# An antibody Fv against a Comamonadaceae discoidin domain

The starting design was an antibody Fv that lay across the strands and neighbouring loops of a discoidin domain-containing protein from Comamonadaceae.

Target: MAAVRLGHTERVQRYAVTSSFDQVPRDPKDWQFQGSNDGSTWTTLDTQSDQAFAKRVELKTYAIANPASYRYYRLKITANNGDDTFTDLSELGLLFSRPQ

Starting design: VH: QVQLKQSGPGLVQPSQSLSITCTVSGFSLTGYLVHWVRQSPGKGLEWLGVILNERDTYYNTPFTSRLSINKDNSKSQVFFKMNSLQSNDTAIYYCARSSRYRPYALDYWGQGTLVTVSA VL: DILLTQSPVILSVSPGERVSFSCRASQSVFMFFHWYQQRTNGSPRLLIKYLSTLADGIPSRFSGSGSGTDFTLSINSVESEDIADYYCQQYGNNLITFGAGTKLELK

Computed backbone of the complex, before any changes:
């Protein structure tokens, strides 16, 4: 599970998941991208299944249909690509929406 | 103490090959990425490629046909080879490191190798 | 490719002044955006990572901000050791590109 704490709430419109340089079976496959304001109560913002990464350190991006403002964001990984023990990723990236 | 030390020739004839060795200390190559970046007055900083492990080497598209990056983990060395150099390949060539969790944040750089391709 | 446009090309300042460096991306790059410092005859040095996080050993007079396509590096009180070229970097499209740089010089 990867998480990001922000200094204030932000509205995230898109996020990115970057595969690690470790072996492919450790890549995230199924996950929920979630937001929270207290770090305890989480709202699911996007659910992905059967994801795969063609290369090491490959960045893939995902849109959030109904963005809202949260102080915390996390990737709750529920399955990997076949490793019995480990799940790994390089980066979780966020694209913020700023009021004009 | 993390160090990347570069060696290799500085003057190259047109159409010849460039070879640079980057010798690292203070970290293990098996845990890090090594990138190659060049710097020229005309194009500034250009990313050339990266080696992650024995089977995962990626090149910037314009260089794919003439660039080869290899490494020897036991010698702590990364080898850069670029073929068919022309005058516009004159630049300072750098090796630079990044970690697995920050793969494109180049936190330590070699001293650079000035490569001049004679006219 | 994502283009990074840095402005101005040259900043001339006196010690103690506040200065800001601009970098604009041709499309959104997420938080996959870093700044580098390069002193004369030196190699690039990682200065700020992920928009606003100072790299290890970087003085607190440096700060970074921005979102989406518009990014700013600031020095709140310039010191003589800050005389250098400054470069922005992005990789939001799986391809590393750099800006052309802004030179900071003393008046």
């Amino acid at each position: 599970m990867a998480a990001v704490r922000l200094g204030h709430t932000e509205r995230v419109q898109r996020y990115a998941v970057t595969s690690s340089f470790d072996q492919v079976p450790r890549d995230p496959k199924d996950w929920q991208f979630q937001g929270s304001n207290d770090g305890s109560t989480w709202t699911t913002l996007d659910t992905q299944s059967d994801q795969a990464f063609a290369k090491r350190v490959e960045l893939k991006t995902y849109a959030i249909a109904n963005p809202a403002s949260y102080r915390y964001y996390r990737l709750k990984i529920t399955a990997n690509n076949g490793d019995d023990t480990f799940t790994d990723l390089s980066e979780l990236g966020l694209l913020f929406s700023r009021p004009q | 103490q993390v160090q990347l030390k570069q060696s290799g020739p500085g003057l190259v004839q047109p159409s010849q090959s460039l070879s640079i060795t980057c010798t690292v200390s203070g970290f293990s190559l098996t845990g890090y990425l090594v990138h190659w970046v060049r710097q020229s007055p005309g194009k500034g900083l250009e990313w050339l490629g990266v080696i992650l492990n024995e089977r995962d080497t990626y090149y910037n598209t314009p260089f794919t046909s003439r660039l080869s990056i290899n490494k020897d983990n036991s010698k702590s060395q990364v080898f850069f080879k670029m073929n068919s150099l022309q005058s516009n390949d004159t630049a300072i060539y750098y090796c630079a490191r990044s970690s697995r969790y920050r793969p494109y944040a180049l936190d330590y750089w070699g001293q650079g190798t000035l490569v001049t391709v004679s006219a | 490719d994502i283009l990074l446009t840095q402005s101005p090309v040259i900043l001339s300042v006196s010690p103690g002044e506040r200065v800001s460096f601009s970098c604009r991306a041709s499309q959104s790059v997420f938080m996959f955006f870093h700044w580098y410092q390069q002193r004369t005859n030196g190699s690039p040095r990682l200065l700020i990572k992920y928009l606003s996080t100072l790299a290890d050993g970087i003085p607190s007079r440096f700060s970074g901000s921005g979102s989406g396509t518009d990014f700013t590096l600031s020095i709140n009180s310039v010191e003589s050791e800050d005389i250098a070229d400054y470069y922005c970097q992005q990789y939001g499209n799986n391809l590393i590109t750099f800006g052309a740089g802004t030179k900071l010089e003393l008046k």

Every structure here, and every gain, loss or lack of change, is a computational estimate rather than a measurement. Numbering is sequential along each chain and follows no antibody scheme. Binder residues are marked heavy or light, and all others belong to the target.

The heavy chain gathered around target F21, D22 and K55 to V57. The light chain covered the strands, with light F30, M31 and F32 spread over a patch that included A16, L59 and G93 to L95. The two chains met near target E91.

## The heavy loops around target F21

The first candidate was heavy L52T + heavy R102L. The leucine, in CDR-H2, rested against F21, R56 and V57, while the arginine, in CDR-H3, only grazed E91. Predicted binding was much weaker, and the Fv could not be placed reliably. A hydroxyl may suit this greasy site poorly, but the lost arginine could also have mattered.

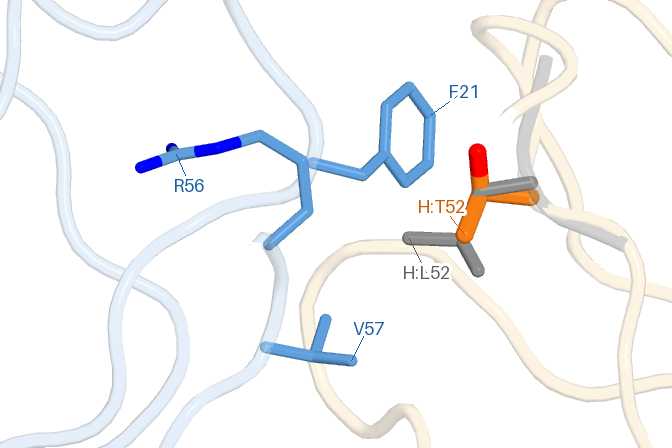
Heavy L52T overlaid on the earlier pose, with the old side chain gray, the new one orange, and target F21, R56 and V57 blue. The close-ups each come from a single predicted structure, whose polar contacts are dashed; a bond that most other predictions lack is treated as absent in the text.

Heavy R100F replaced a CDR-H3 arginine that leaned on F21, formed a salt bridge with D22 and hydrogen-bonded to S90 through its backbone. The modelled interface deteriorated sharply, leaving no trustworthy pose. Phenylalanine could in principle still pack against F21, so the missing charge beside D22 was the likelier problem.

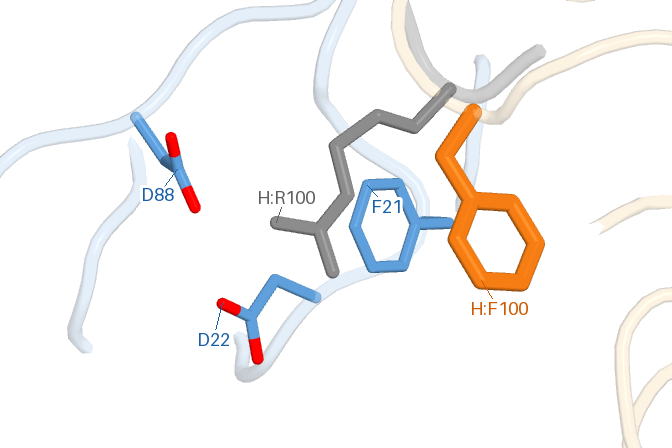
Heavy R100F beside target F21, D22 and D88.

## CDR-L1 on the strands

Light F32D changed a ring that lay over A16, L59, E91 and G93. The edit was expected to reduce affinity greatly, and no dependable pose emerged. Aspartate probably cost twice, uncovering a hydrophobic patch and bringing a negative charge close to E91.

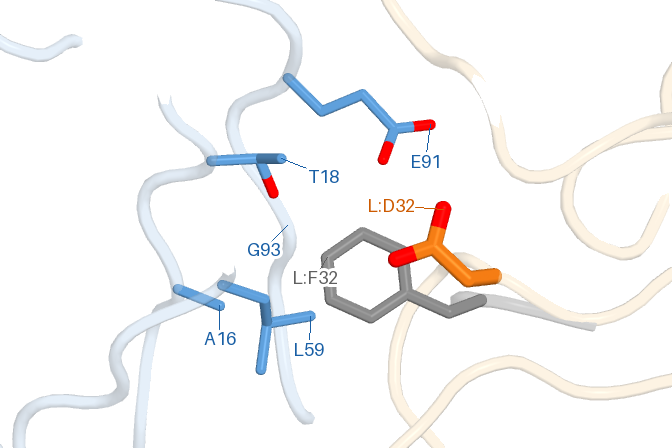
Light F32D overlaid on the earlier pose, with target A16, T18, L59, E91 and G93.

## Target K55 to L59 and the neighbouring loops

Heavy D56T + heavy Y58A altered CDR-H2, where the aspartate sat against R56 and the tyrosine lay along K55 and hydrogen-bonded to the R56 backbone. The pair was predicted to impair binding. The pose was too uncertain to read, but alanine offers neither ring nor hydroxyl, a plausible cost that could not be separated from the threonine's effect.

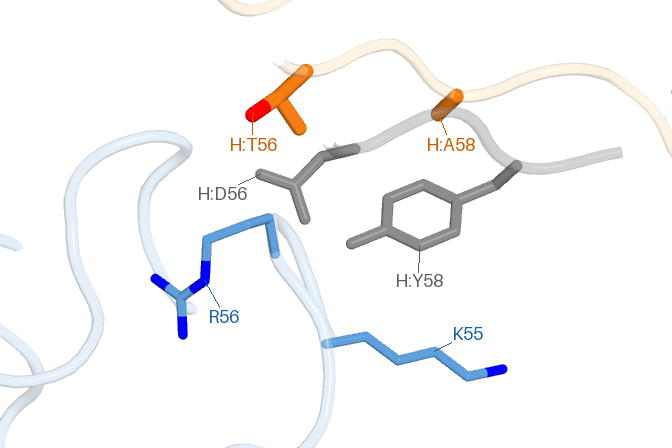
Heavy D56T + heavy Y58A with target K55 and R56.

In CDR-L3, light N94T exchanged an asparagine that touched L59 and hydrogen-bonded to its backbone. The modelled interaction got weaker, with no convincing placement. Threonine carries its polar group closer to the main chain and may have been unable to reach that bond.

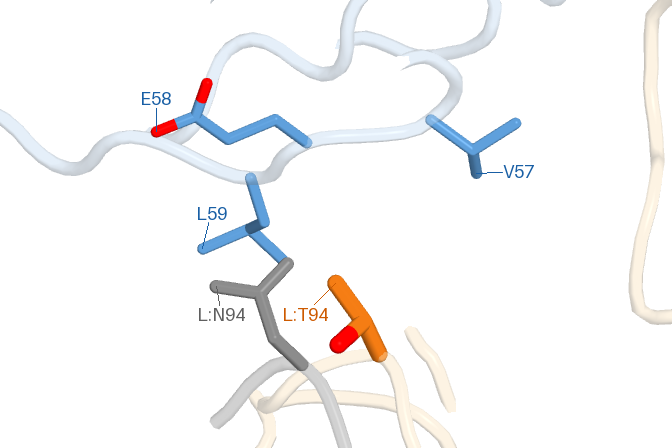
Light N94T next to target V57, E58 and L59.

Next came heavy L33V + heavy Y101L. The CDR-H1 leucine contacted F21, and the CDR-H3 tyrosine skimmed D88 through E91. Predicted binding was weaker, and the binding mode was unresolved. Valine may have fallen short of F21, or CDR-H3 may have missed its aromatic ring.

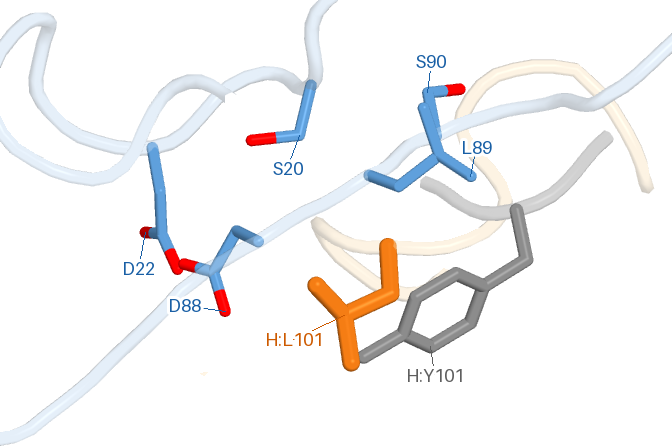
Heavy Y101L near target S20, D22, D88, L89 and S90.

Heavy L52V, again made on the starting design, shortened the leucine that met F21, R56 and V57. The modelled interface improved, and this became the best design so far. Valine itself kept only F21, but heavy L33 and heavy Y104 now packed against V57, suggesting that a smaller side chain let its neighbours settle in. Threonine has nearly the same shape, so the earlier loss probably came from its polarity, the accompanying heavy R102L, or both.

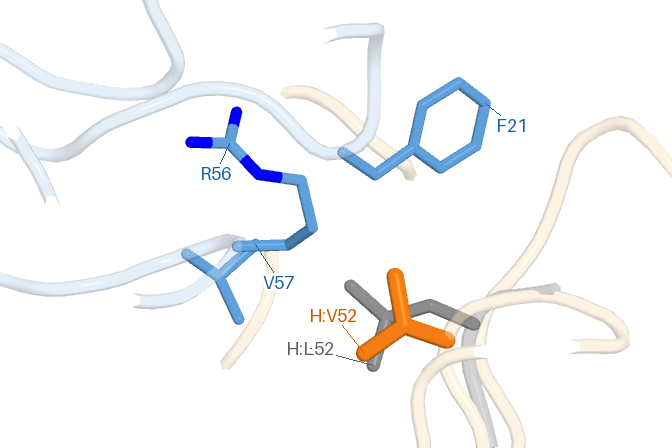
Heavy L52V among target F21, R56 and V57.

## The rim of the interface

With heavy V52 carried forward, the next candidate added heavy G31S + light L51I. The CDR-H1 glycine just brushed F21, and the CDR-L2 leucine had no persistent target contact. Together the edits were expected to reduce affinity. Serine still brushed F21 and isoleucine stayed clear of the target, while heavy Y104 lost its packing against V57. Contacts at the edited sites did not explain the result.

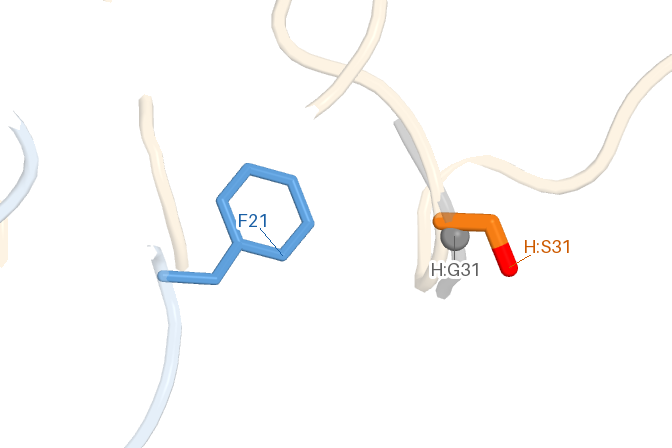
Heavy G31S beside target F21.

Heavy Y101Q changed only the tyrosine that lightly touched D88, L89, S90 and E91. The modelled interaction got weaker. Glutamine kept glancing contact with just S90 and E91. Since leucine here had also accompanied a loss, the ring may have supplied shallow coverage or helped shape CDR-H3.

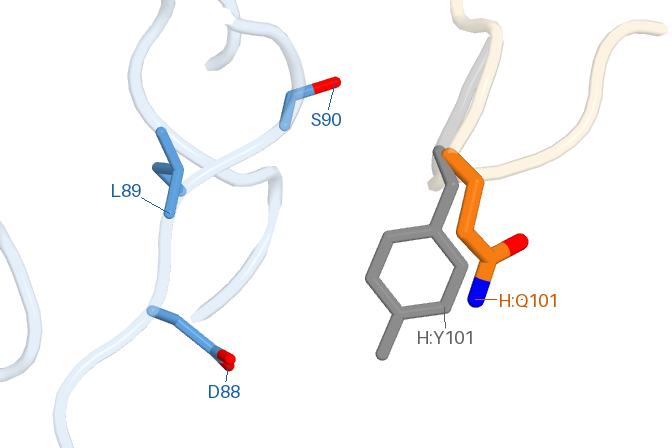
Heavy Y101Q with target D88, L89 and S90.

## Around target V57 and L59

Heavy D56Y + light N94F put aromatic rings in place of the aspartate against R56 and the asparagine bonded to the L59 backbone. Predicted binding was far weaker. Tyrosine still met R56, but phenylalanine lay against K55, V57 and E58 without the hydrogen bond, and heavy Y104 stopped packing against V57. The added bulk apparently could not make up for a well-placed polar contact, although either edit may have contributed.

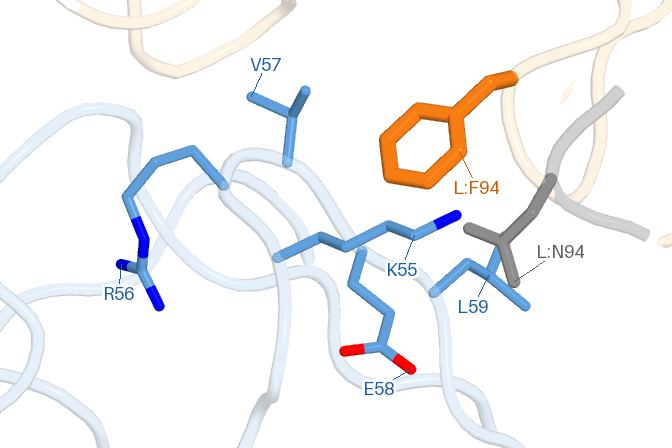
Light N94F alongside target K55 through L59.

In heavy Y32G + heavy Y104F, the first tyrosine, in CDR-H1, scarcely reached F21. The second, in CDR-H3, rested on V57 and hydrogen-bonded to its backbone. This combination was predicted to improve binding, and both edits joined heavy V52 in the best design so far.

Phenylalanine stayed on V57 without the hydrogen bond, and glycine remained marginal to F21. Heavy V52 moved from F21 to V57, while heavy D56 gained contact with K55 and a hydrogen bond to the R56 backbone. Packing was lost between heavy Y58 and R56, and between heavy P103 and S90. The gain may have come from this resettling of CDR-H2, but neither edit was tried alone.

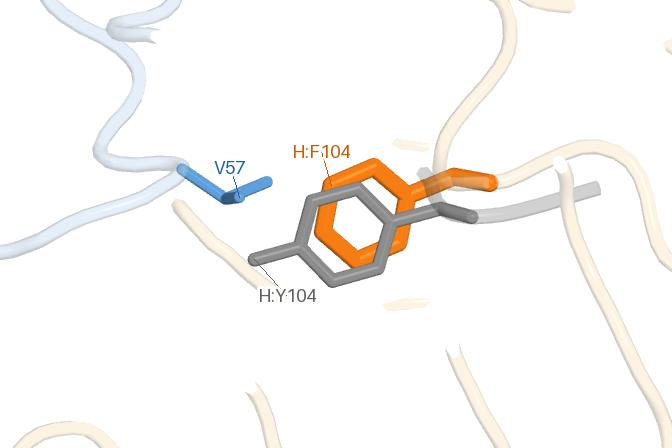
Heavy Y104F beside target V57.

On that background, heavy G31S + light N94T changed the glycine at the edge of F21 and the asparagine still bonded to the L59 backbone. The modelled interface deteriorated badly. Serine had no lasting contact, threonine touched V57 and made no bond to L59, and light F30 lost G93. This fitted the idea that threonine was too short, though both edits had appeared in earlier losses.

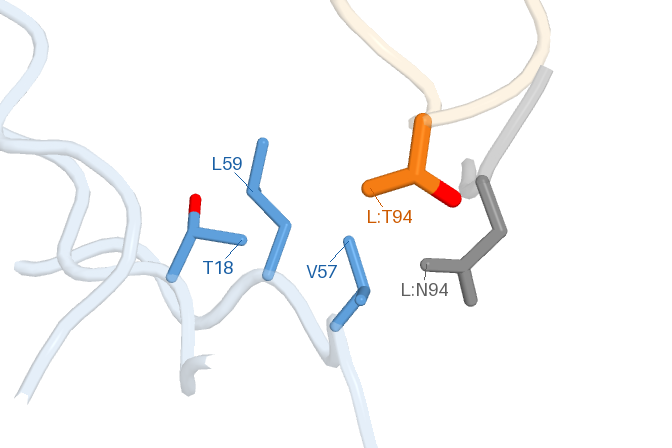
Light N94T with target T18, V57 and L59, the earlier binder overlaid on the new pose.

## Target E91 and its surroundings

Light L51I + light Y91F altered residues that, in the best design so far, rested on F96 and L59 respectively. The modelled interaction got much weaker, and the pose shifted. Isoleucine left F96, and phenylalanine lay against E91. Heavy V52 returned from V57 to F21, heavy Y58 picked up F21 and R56, and heavy D56 lost its K55 contact and its bond to the R56 backbone. Altered branching or the missing hydroxyl may have unseated the light chain and moved CDR-H2 with it.

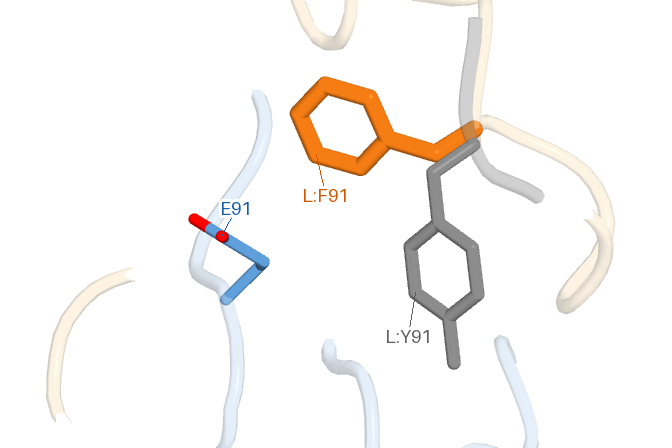
Light Y91F with target E91, the earlier binder overlaid on the new pose.

Heavy R100G + heavy P103L both fell in CDR-H3. The arginine now formed salt bridges with D22 and D88, alongside its F21 and S90 contacts, and the proline sat against V57 and E91. The edits were expected to reduce affinity substantially. Glycine hardly reached F21 and S90. Leucine contacted F21, V57 and S90 and made a backbone hydrogen bond to E91, but light N94 lost its bond to L59. Losing the salt bridges was a likely cause, consistent with heavy R100F, and both edits may also have loosened the loop.

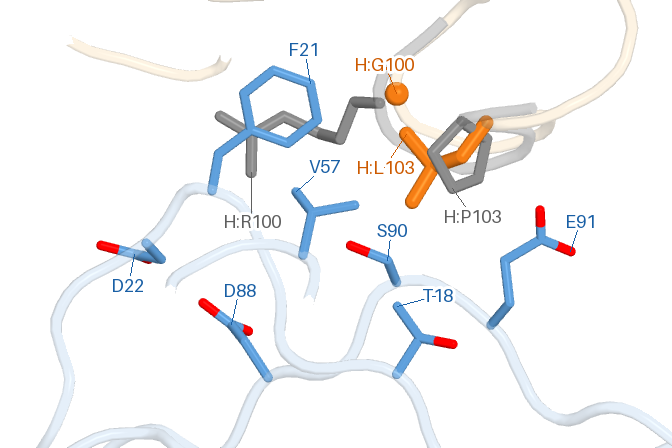
Heavy R100G + heavy P103L with target F21, D22, V57, D88, S90 and E91.

Light F30K + light Y50N replaced a phenylalanine nestled among R14, Y15, A16, T61 and G93 to L95, and a CDR-L2 tyrosine hydrogen-bonded to E91. The candidate was predicted to impair binding severely and had no credible pose. Lysine probably fitted poorly on a largely nonpolar patch beside R14, and asparagine may have been too short to reach E91.

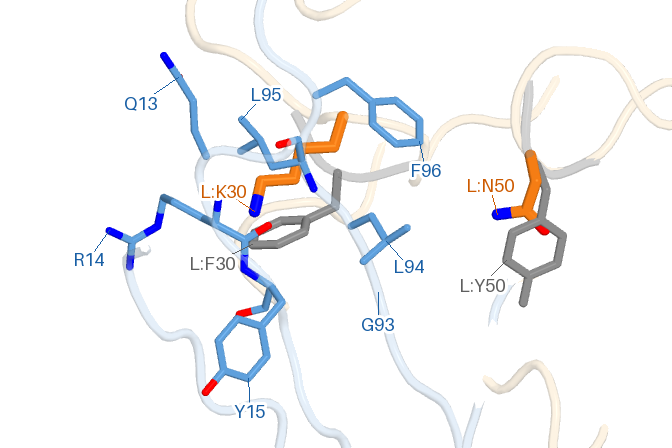
Light F30K + light Y50N overlaid on the earlier pose, with target Q13 to Y15 and G93 to F96.

## The interface as a whole

The best design overall carried heavy Y32G + heavy L52V + heavy Y104F. Its predicted binding was much stronger than that of the starting design, although the interface was modelled with only moderate confidence.

Final design: VH: QVQLKQSGPGLVQPSQSLSITCTVSGFSLTGGLVHWVRQSPGKGLEWLGVIVNERDTYYNTPFTSRLSINKDNSKSQVFFKMNSLQSNDTAIYYCARSSRYRPFALDYWGQGTLVTVSA VL: DILLTQSPVILSVSPGERVSFSCRASQSVFMFFHWYQQRTNGSPRLLIKYLSTLADGIPSRFSGSGSGTDFTLSINSVESEDIADYYCQQYGNNLITFGAGTKLELK

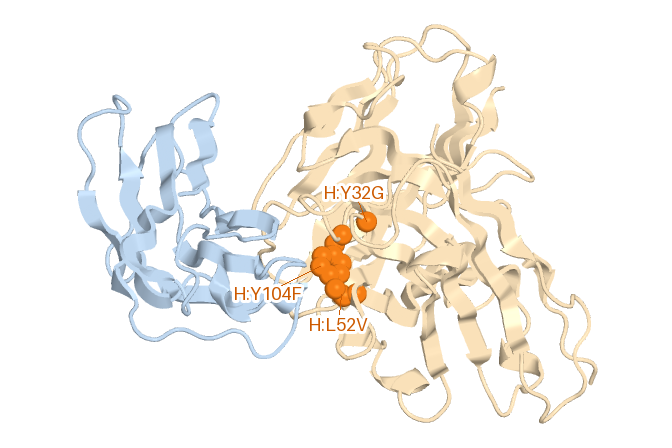
The whole final complex, with the target pale blue, the binder pale orange and the side chains that differ from the start as orange spheres.

On the evidence of single edits, the predictions favored an arginine at heavy 100 facing target D22 and D88, a phenylalanine at light 32 over the strands, an asparagine at light 94 reaching the L59 backbone, and a tyrosine at heavy 101 near S90. Around target V57 they favored compact hydrophobic packing, with valine at heavy 52 and, in company with glycine at heavy 32, phenylalanine at heavy 104.

Paired edits supported, less directly, keeping the rings of light F30 and heavy Y58 on their patches, light Y50 bonded to E91, light Y91 against L59, and heavy L33 and heavy P103 against V57. The predictions disfavored removing the positive charge from beside the target's acidic loops, putting charged or polar groups on its hydrophobic patches, and trading the L59 backbone hydrogen bond for extra bulk.